User: The target is Vng6269c from Halobacterium.

Target sequence: MTTHAPTAIPERTTEEWTVTQTDDVVQVTITRTVAPRNRVDGFLFDLFDADRDRKLVLDAVGATVWRACDGTNTVADIASRVADEHDAERVAPVEETLGHFLMQLGEKDLLRFEE

Starting nanobody, numbered sequentially along the chain: QVQLVESGGGLVQAGGSLRLSCAASGLTSSLSEMAWFRRAPGKEREFVAAISLSGGSTYYADSVKGRFTISRDHAKNTVSLQMNSLRPEDTAVYYCAALSKTYLPFTLGKEGYAYWGQGTRVTVSA

A model of the two together, with the target as the first chain:
Amino acid sequence: MTTHAPTAIPERTTEEWTVTQTDDVVQVTITRTVAPRNRVDGFLFDLFDADRDRKLVLDAVGATVWRACDGTNTVADIASRVADEHDAERVAPVEETLGHFLMQLGEKDLLRFEE
Amino acid sequence: QVQLVESGGGLVQAGGSLRLSCAASGLTSSLSEMAWFRRAPGKEREFVAAISLSGGSTYYADSVKGRFTISRDHAKNTVSLQMNSLRPEDTAVYYCAALSKTYLPFTLGKEGYAYWGQGTRVTVSA
Repeated sequence: MTTHAPTAIPERTTEEWTVTQTDDVVQVTITRTVAPRNRVDGFLFDLFDADRDRKLVLDAVGATVWRACDGTNTVADIASRVADEHDAERVAPVEETLGHFLMQLGEKDLLRFEE
Repeated sequence: QVQLVESGGGLVQAGGSLRLSCAASGLTSSLSEMAWFRRAPGKEREFVAAISLSGGSTYYADSVKGRFTISRDHAKNTVSLQMNSLRPEDTAVYYCAALSKTYLPFTLGKEGYAYWGQGTRVTVSA
């Protein structure tokens, strides 16, 4: 999979995610289930099916990107938001890094792209 | 649960080449990406290259693009770093690292990599 055009519009494919903020740390946790969703208390982690717990945690910059993928922003709009909201040394080169990040989310079927 | 062992380090003259290897063992199905980092004396670890274990996509730090190539031998459960046109500033301890399927950092930095090898030393003489 190659990177998407700056005019592409990514949109999240799931509503199952939460934001946490502790002091200076913001994270997003995306939750995916592999079996009937509402499992009872005491759900046990199955070592033979290690991928049944499909939680994916995003760091602060990733959280910014994920939250902006609401179907209303182009890739270019998102790159601008990332550059505005985060330290340049953490995010540069923004376009290349964002492209890699969006591609990884797309490979996980967590984004769809309108192009 | 996952052990990473690097090999292939050594002493080489500027302009020369080296190939590093990283063997992964244990619960390797829990990994989404493998990467190489390096630490020069007196500096922090810095990202060098990464390869996605699902799609095979590769990523490189600007300082090594065109000179280094990361690749995976799926049959041998190894990841390699071919380093060409080596320069004295490439002198560092090189570390293999692996990213868990449960974490995805935005930057290609060291944050979030759950597993690390002990490192292999590369020295590039002028």

Expert: All structures here are predicted, and every effect on binding is computed from them rather than measured.

User: How would binding shift if the binder took on Glu33Asn?

Expert: It is predicted to strengthen, so this mutant becomes the reference. Both side chains at this CDR1 position only graze target Gln104, so the contacts don't explain the gain.

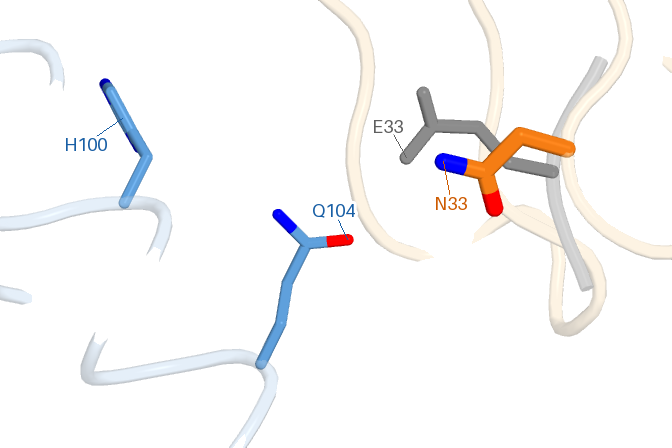
Glu33Asn near target His100 and Gln104, with the old side chain gray, the new one orange and target residues blue. Each close-up shows one of several predicted models, with close polar atoms joined by dashes; the text goes by what most predictions agree on, which may be fewer bonds.

User: Where does the Asn33Arg mutant land relative to the reference?

Expert: On par in the predictions, so Asn33 stays. Arginine also just brushes target Gln104. Since neutral and positive residues fare alike, the earlier gain may reflect losing glutamate's negative charge.

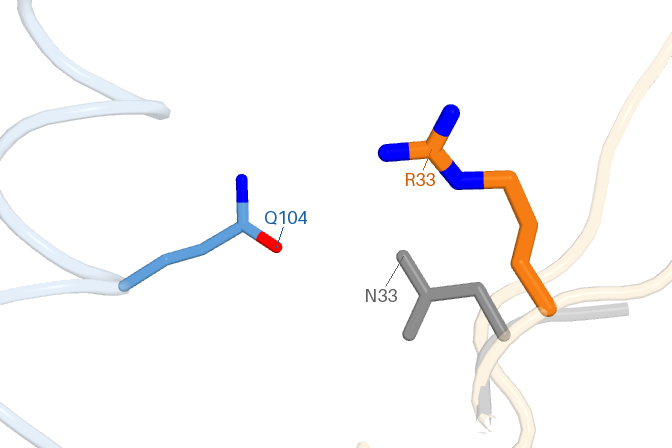
Asn33Arg beside target Gln104.

User: Can you tell me whether Tyr59His with Thr107Leu damages the interface?

Expert: Yes, predicted binding suffers badly. In the reference, binder Tyr59 rests against target His100, and binder Thr107 lightly touches target Arg90 and Thr97. The mutant cannot be placed reliably, and neither replacement can be blamed alone.

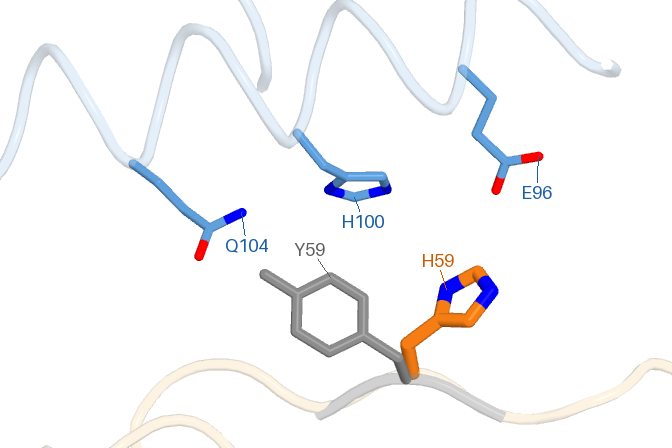
Tyr59His, overlaid on the earlier pose, with target Glu96, His100 and Gln104.

User: Is Phe106Asp a poorer binder than the reference?

Expert: Yes, it is predicted to be far poorer, with no dependable bound pose. Binder Phe106, in CDR3, nestles among target Val61, Val65, Val82, Val91, Thr97, Leu98 and Phe101. Aspartate would probably underfill this hydrophobic pocket and bury a charge.

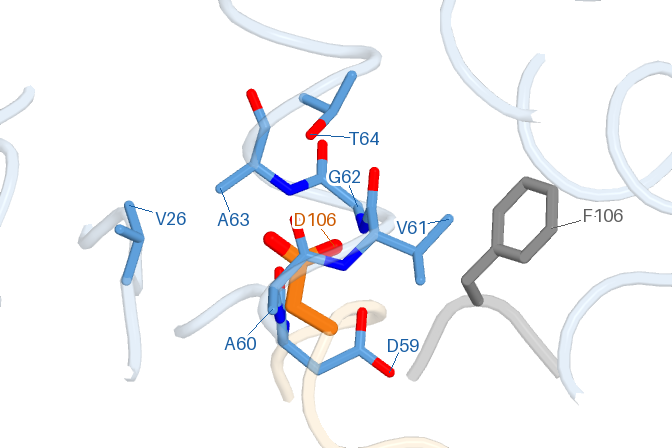
Phe106Asp, overlaid on the earlier pose, with target Asp59, Val61 and Gly62.

User: Does Ser57Ile improve binding?

Expert: Yes, the computed gain is large, and Ile57 joins Asn33 in the reference. Serine at this CDR2 position scarcely reaches target Glu107, whereas isoleucine lies against target His100, Met103, Gln104 and Glu107, probably helping by covering this helix with a larger nonpolar group. Binder Tyr59 also gains a hydrogen bond to target Gln104, and binder Lys65 a salt bridge with target Glu96.

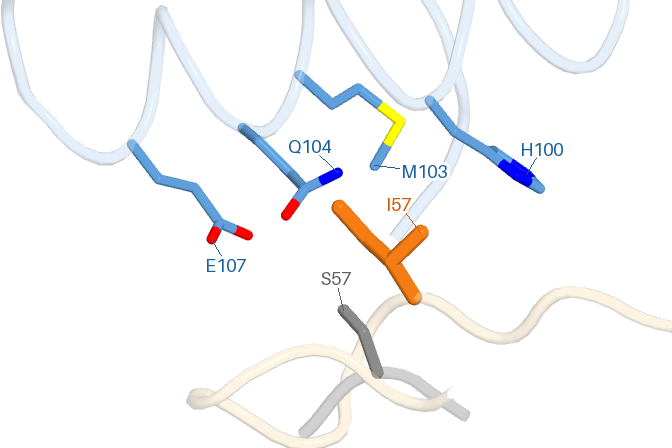
Ser57Ile with target His100, Met103, Gln104 and Glu107.

User: How would binding shift with Tyr103Pro?

Expert: It is expected to weaken sharply. Binder Tyr103 leans on target Val57, in a strand, and the mutant has no trustworthy pose. Proline removes the aromatic ring and may distort the neighboring CDR3 backbone, which pairs with that strand.

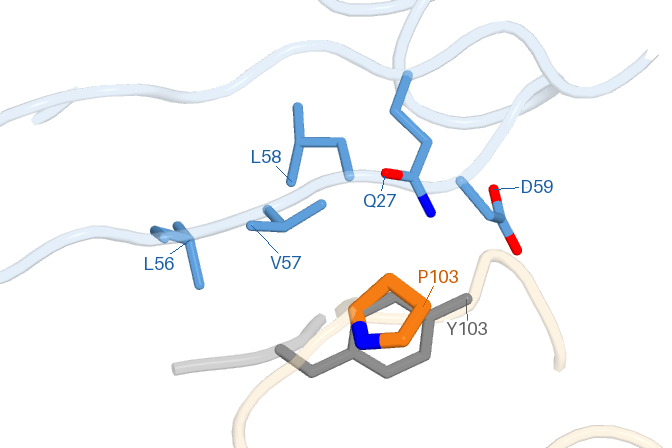
Tyr103Pro with target Leu56, Val57 and Leu58.

User: Where does Leu104Gly with Thr107Ser land?

Expert: Far below the reference in the predictions, without a reliable placement. Binder Leu104 normally sits among target Leu56, Leu58, Phe101, Gln104 and Leu105. In the current reference, binder Thr107 hydrogen-bonds to target Asp59 and contacts target Val61 and Arg90. Both replacements strip away packing surface, so either could contribute.

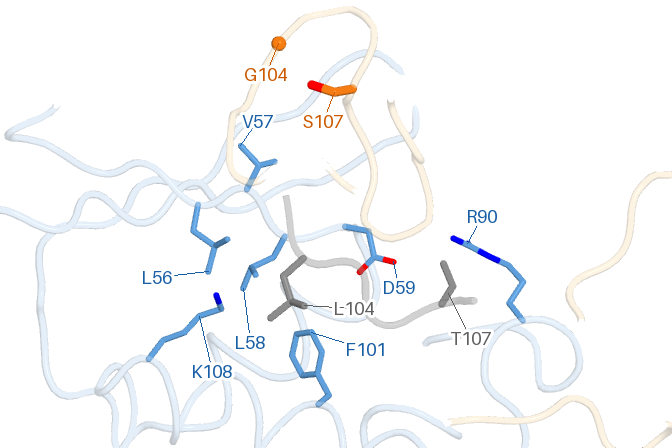
Leu104Gly and Thr107Ser, overlaid on the earlier pose, with target Leu58, Asp59, Arg90 and Phe101.

User: Does Leu104Tyr with Phe106His damage the interface?

Expert: Yes, modelled binding suffers greatly, and no convincing complex emerges. Both original residues occupy largely hydrophobic sites. Tyrosine may be too bulky for one and histidine too polar for the other, though their effects aren't separated here.

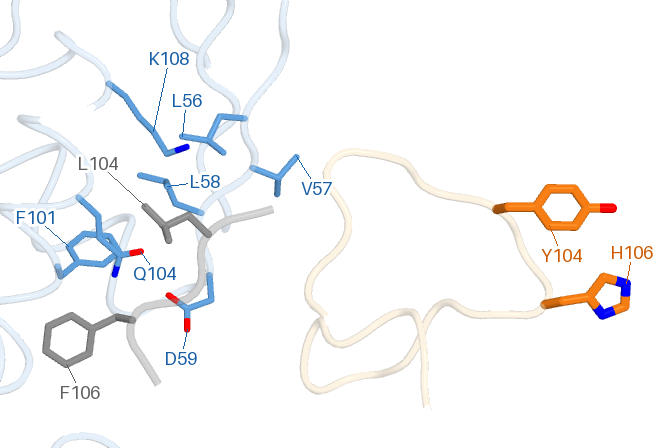
Leu104Tyr and Phe106His, overlaid on the earlier pose, with target Leu56, Leu58 and Phe101.

User: Is Phe106Ser a poorer binder than the reference?

Expert: Yes, much poorer by prediction, and its pose is uncertain. Serine is uncharged yet fails as aspartate does, suggesting that losing the large ring from the target's valine-rich pocket is costly in itself.

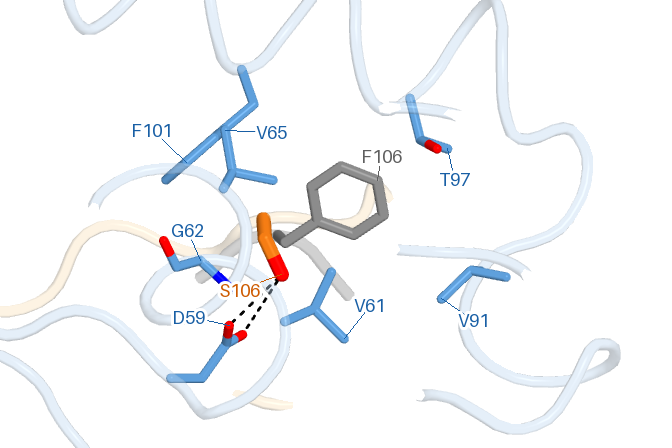
Phe106Ser with target Val61, Val65, Val91 and Phe101.

User: Does Thr102Asp with Phe106His improve binding?

Expert: No, predicted binding gets worse. Binder position 102 keeps its backbone hydrogen bond with target Val57, and position 106 keeps its own to target Asp59. The histidine touches target Asp59, Val61 and Phe101, but lacks phenylalanine's contacts with Val65, Val82, Val91, Thr97 and Leu98. That emptier pocket is a plausible cause, although the aspartate may contribute.

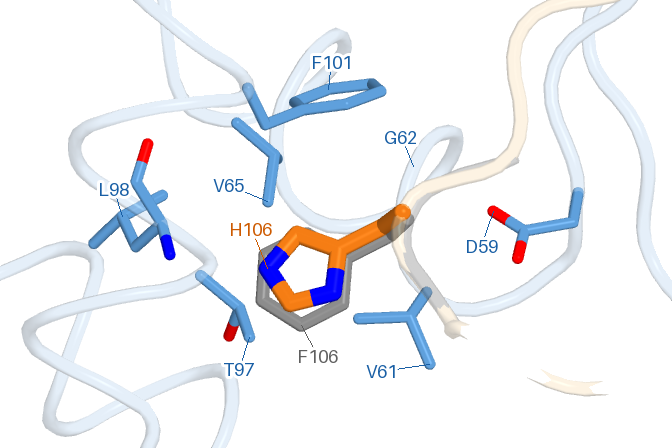
Phe106His with target Asp59, Val61, Val65 and Phe101.

User: How would binding shift if the binder took on Pro105His?

Expert: It is predicted to weaken greatly. Either residue lies against target Asp59. Binder Leu104 gains a backbone hydrogen bond with that aspartate, while binder Asn33 loses a hydrogen bond it makes to target Gln104 in the current reference. These changes don't clearly explain so large a drop.

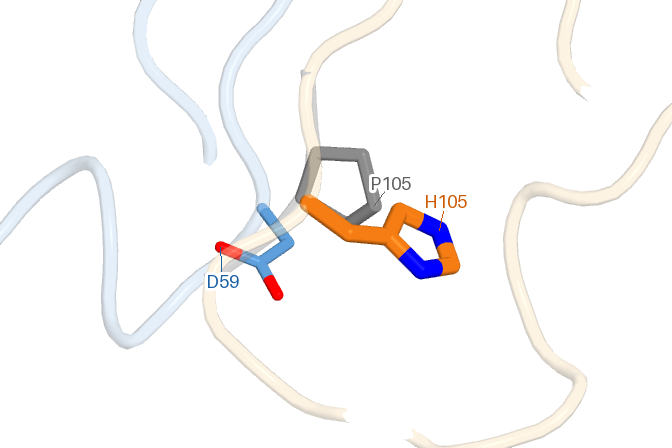
Pro105His beside target Asp59.

User: Where does Leu104Trp land relative to the reference?

Expert: Far below it, as computed, with no credible pose. Leucine fits between the target's strand and helix while its backbone pairs with target Val57. Tryptophan is also hydrophobic, so the site probably selects for size and shape too.

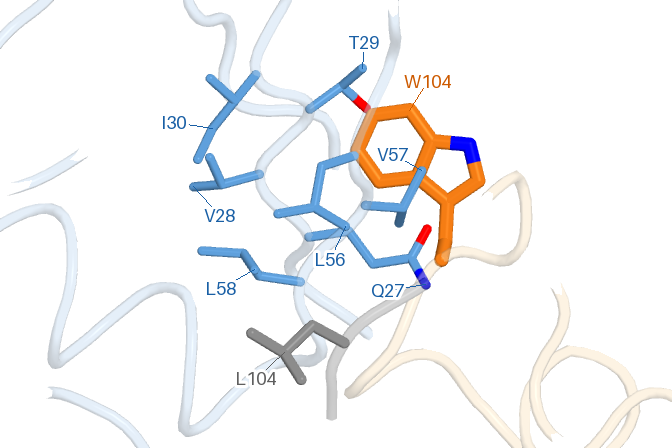
Leu104Trp, overlaid on the earlier pose, with target Leu56, Val57 and Leu58.

User: Can you tell me whether Tyr103His damages the interface?

Expert: Yes, binding is expected to suffer heavily. Histidine rests on target Val57 just as tyrosine does, so the contacts leave this unexplained. Its smaller, more polar ring may cover the valine less well.

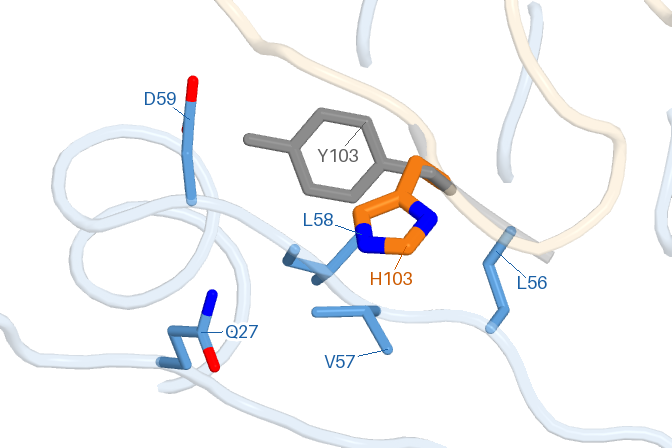
Tyr103His with target Gln27, Val57 and Asp59.

User: Is Tyr103Glu a poorer binder than the reference?

Expert: Yes, far poorer in the predictions. Glutamate only skims target Leu56 and Val57, and binder Ile57 loses contact with target His100. Together with proline and histidine, this suggests that tyrosine's broad ring suits the strand surface.

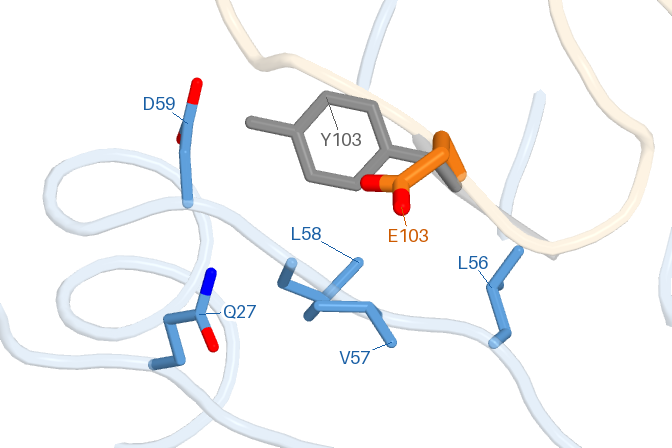
Tyr103Glu with target Leu56, Val57 and Asp59.

User: Does Tyr59Asn with Thr102Asn improve binding?

Expert: Yes, predicted binding improves, and both replacements enter the reference. Binder Asn59 gives up tyrosine's hydrogen bond to target Gln104 but forms one to target His100 while still lying against it. The backbone of binder Thr58 also bonds to that histidine. Binder Asn102 keeps the backbone pairing with target Val57. The new bonds may explain the gain, but neither replacement is tested alone.

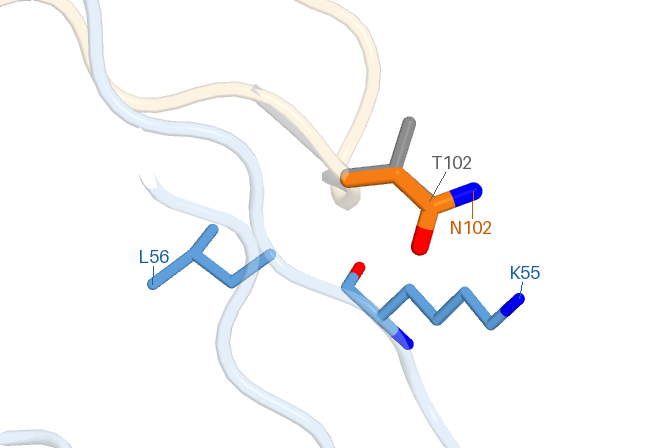
Thr102Asn with target Lys55 and Leu56.

User: How would binding shift with Thr58Ser and Pro105Leu?

Expert: It is predicted to stay about level, so the reference is unchanged. Binder Ser58 retains the backbone bond to target His100, binder Leu105 still contacts target Asp59, and binder Ser52 now packs against target Gln104. Proline therefore seems dispensable in this pairing, despite the histidine result.

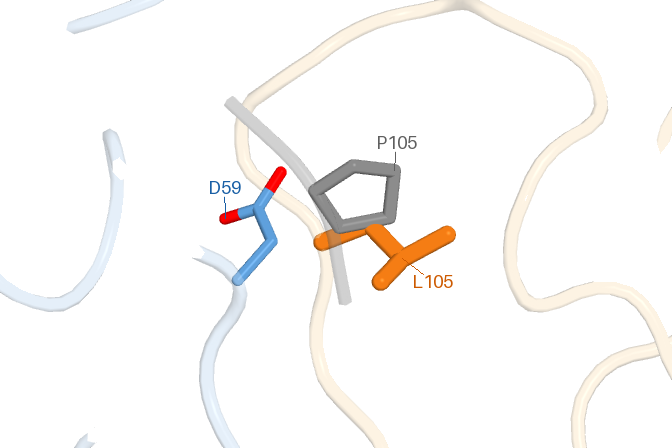
Pro105Leu beside target Asp59.

User: Where does Ile57Met with Leu104Val land?

Expert: Far below the reference, by prediction. Methionine finds no lasting contact where isoleucine covers target His100, Met103 and Gln104. Valine keeps the backbone pairing and touches target Leu58 and Phe101, but no longer target Leu56, Gln104 or Leu105. Binder Tyr103 gains contact with target Asp59, yet binder Asn33, Ser54 and Thr58 lose their hydrogen bonds to the helix. Either replacement could be responsible.

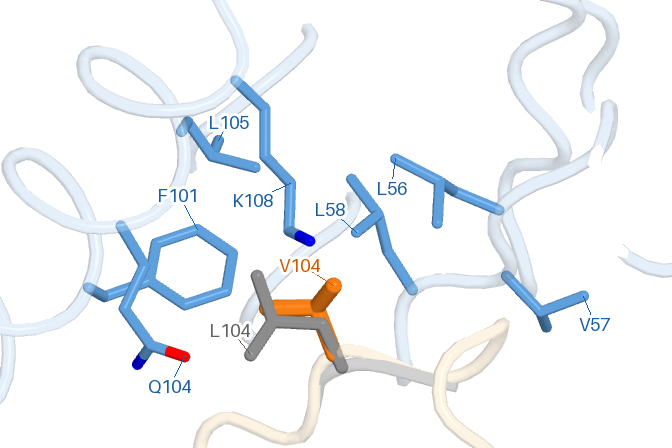
Leu104Val with target Leu56, Leu58, Phe101 and Leu105.

User: Does Ser52Pro with Leu104Asn damage the interface?

Expert: Yes, computed binding suffers severely, leaving no reliable pose. Binder Ser52 only brushes target Gln104, though proline could reshape CDR2. Asparagine would put a polar amide where leucine meets target Leu56, Leu58 and Phe101. Their shares of the loss can't be separated.

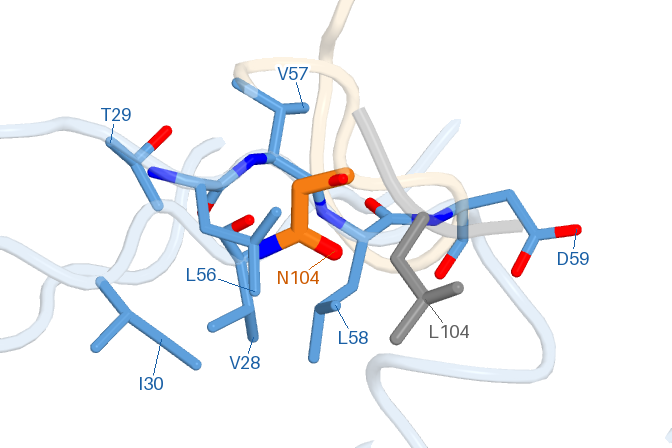
Leu104Asn, overlaid on the earlier pose, with target Leu56, Val57 and Leu58.

User: Which design is best overall?

Expert: The one carrying Glu33Asn, Ser57Ile, Tyr59Asn and Thr102Asn. It is predicted to bind far better than the starting nanobody, with a confidently modelled interface.

Final sequence: QVQLVESGGGLVQAGGSLRLSCAASGLTSSLSNMAWFRRAPGKEREFVAAISLSGGITNYADSVKGRFTISRDHAKNTVSLQMNSLRPEDTAVYYCAALSKNYLPFTLGKEGYAYWGQGTRVTVSA

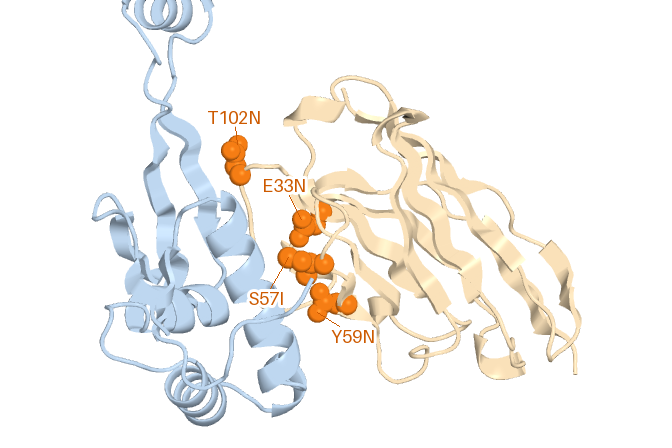
The whole final complex, with the target pale blue, the binder pale orange and side chains that differ from the start as orange spheres.

User: What does this target want from a binder?

Expert: The predictions favor a hydrophobic CDR3 core: phenylalanine at 106 for the valine-rich pocket, leucine at 104 between strand and helix, and tyrosine at 103 over target Val57. The backbone at binder positions 102 and 104 pairs with that valine, while binder Thr107 hydrogen-bonds to target Asp59.

Along the target's helix, they favor nonpolar isoleucine at binder position 57, the clearest single gain, surrounded by polar partners. Binder Asn33, Ser54 and Asn59 hydrogen-bond to target Gln104, Glu107 and His100 respectively, and the binder's framework Lys65 pairs with target Glu96.

They disfavor small or polar residues at binder position 106, tryptophan at 104, histidine at 105, glutamate at 33, and proline, histidine or glutamate at 103. Every other replacement tried for binder Leu104 also fares badly, though always alongside a second change. Overall, the predictions favor preserving the CDR3 core and adding contacts along the helix.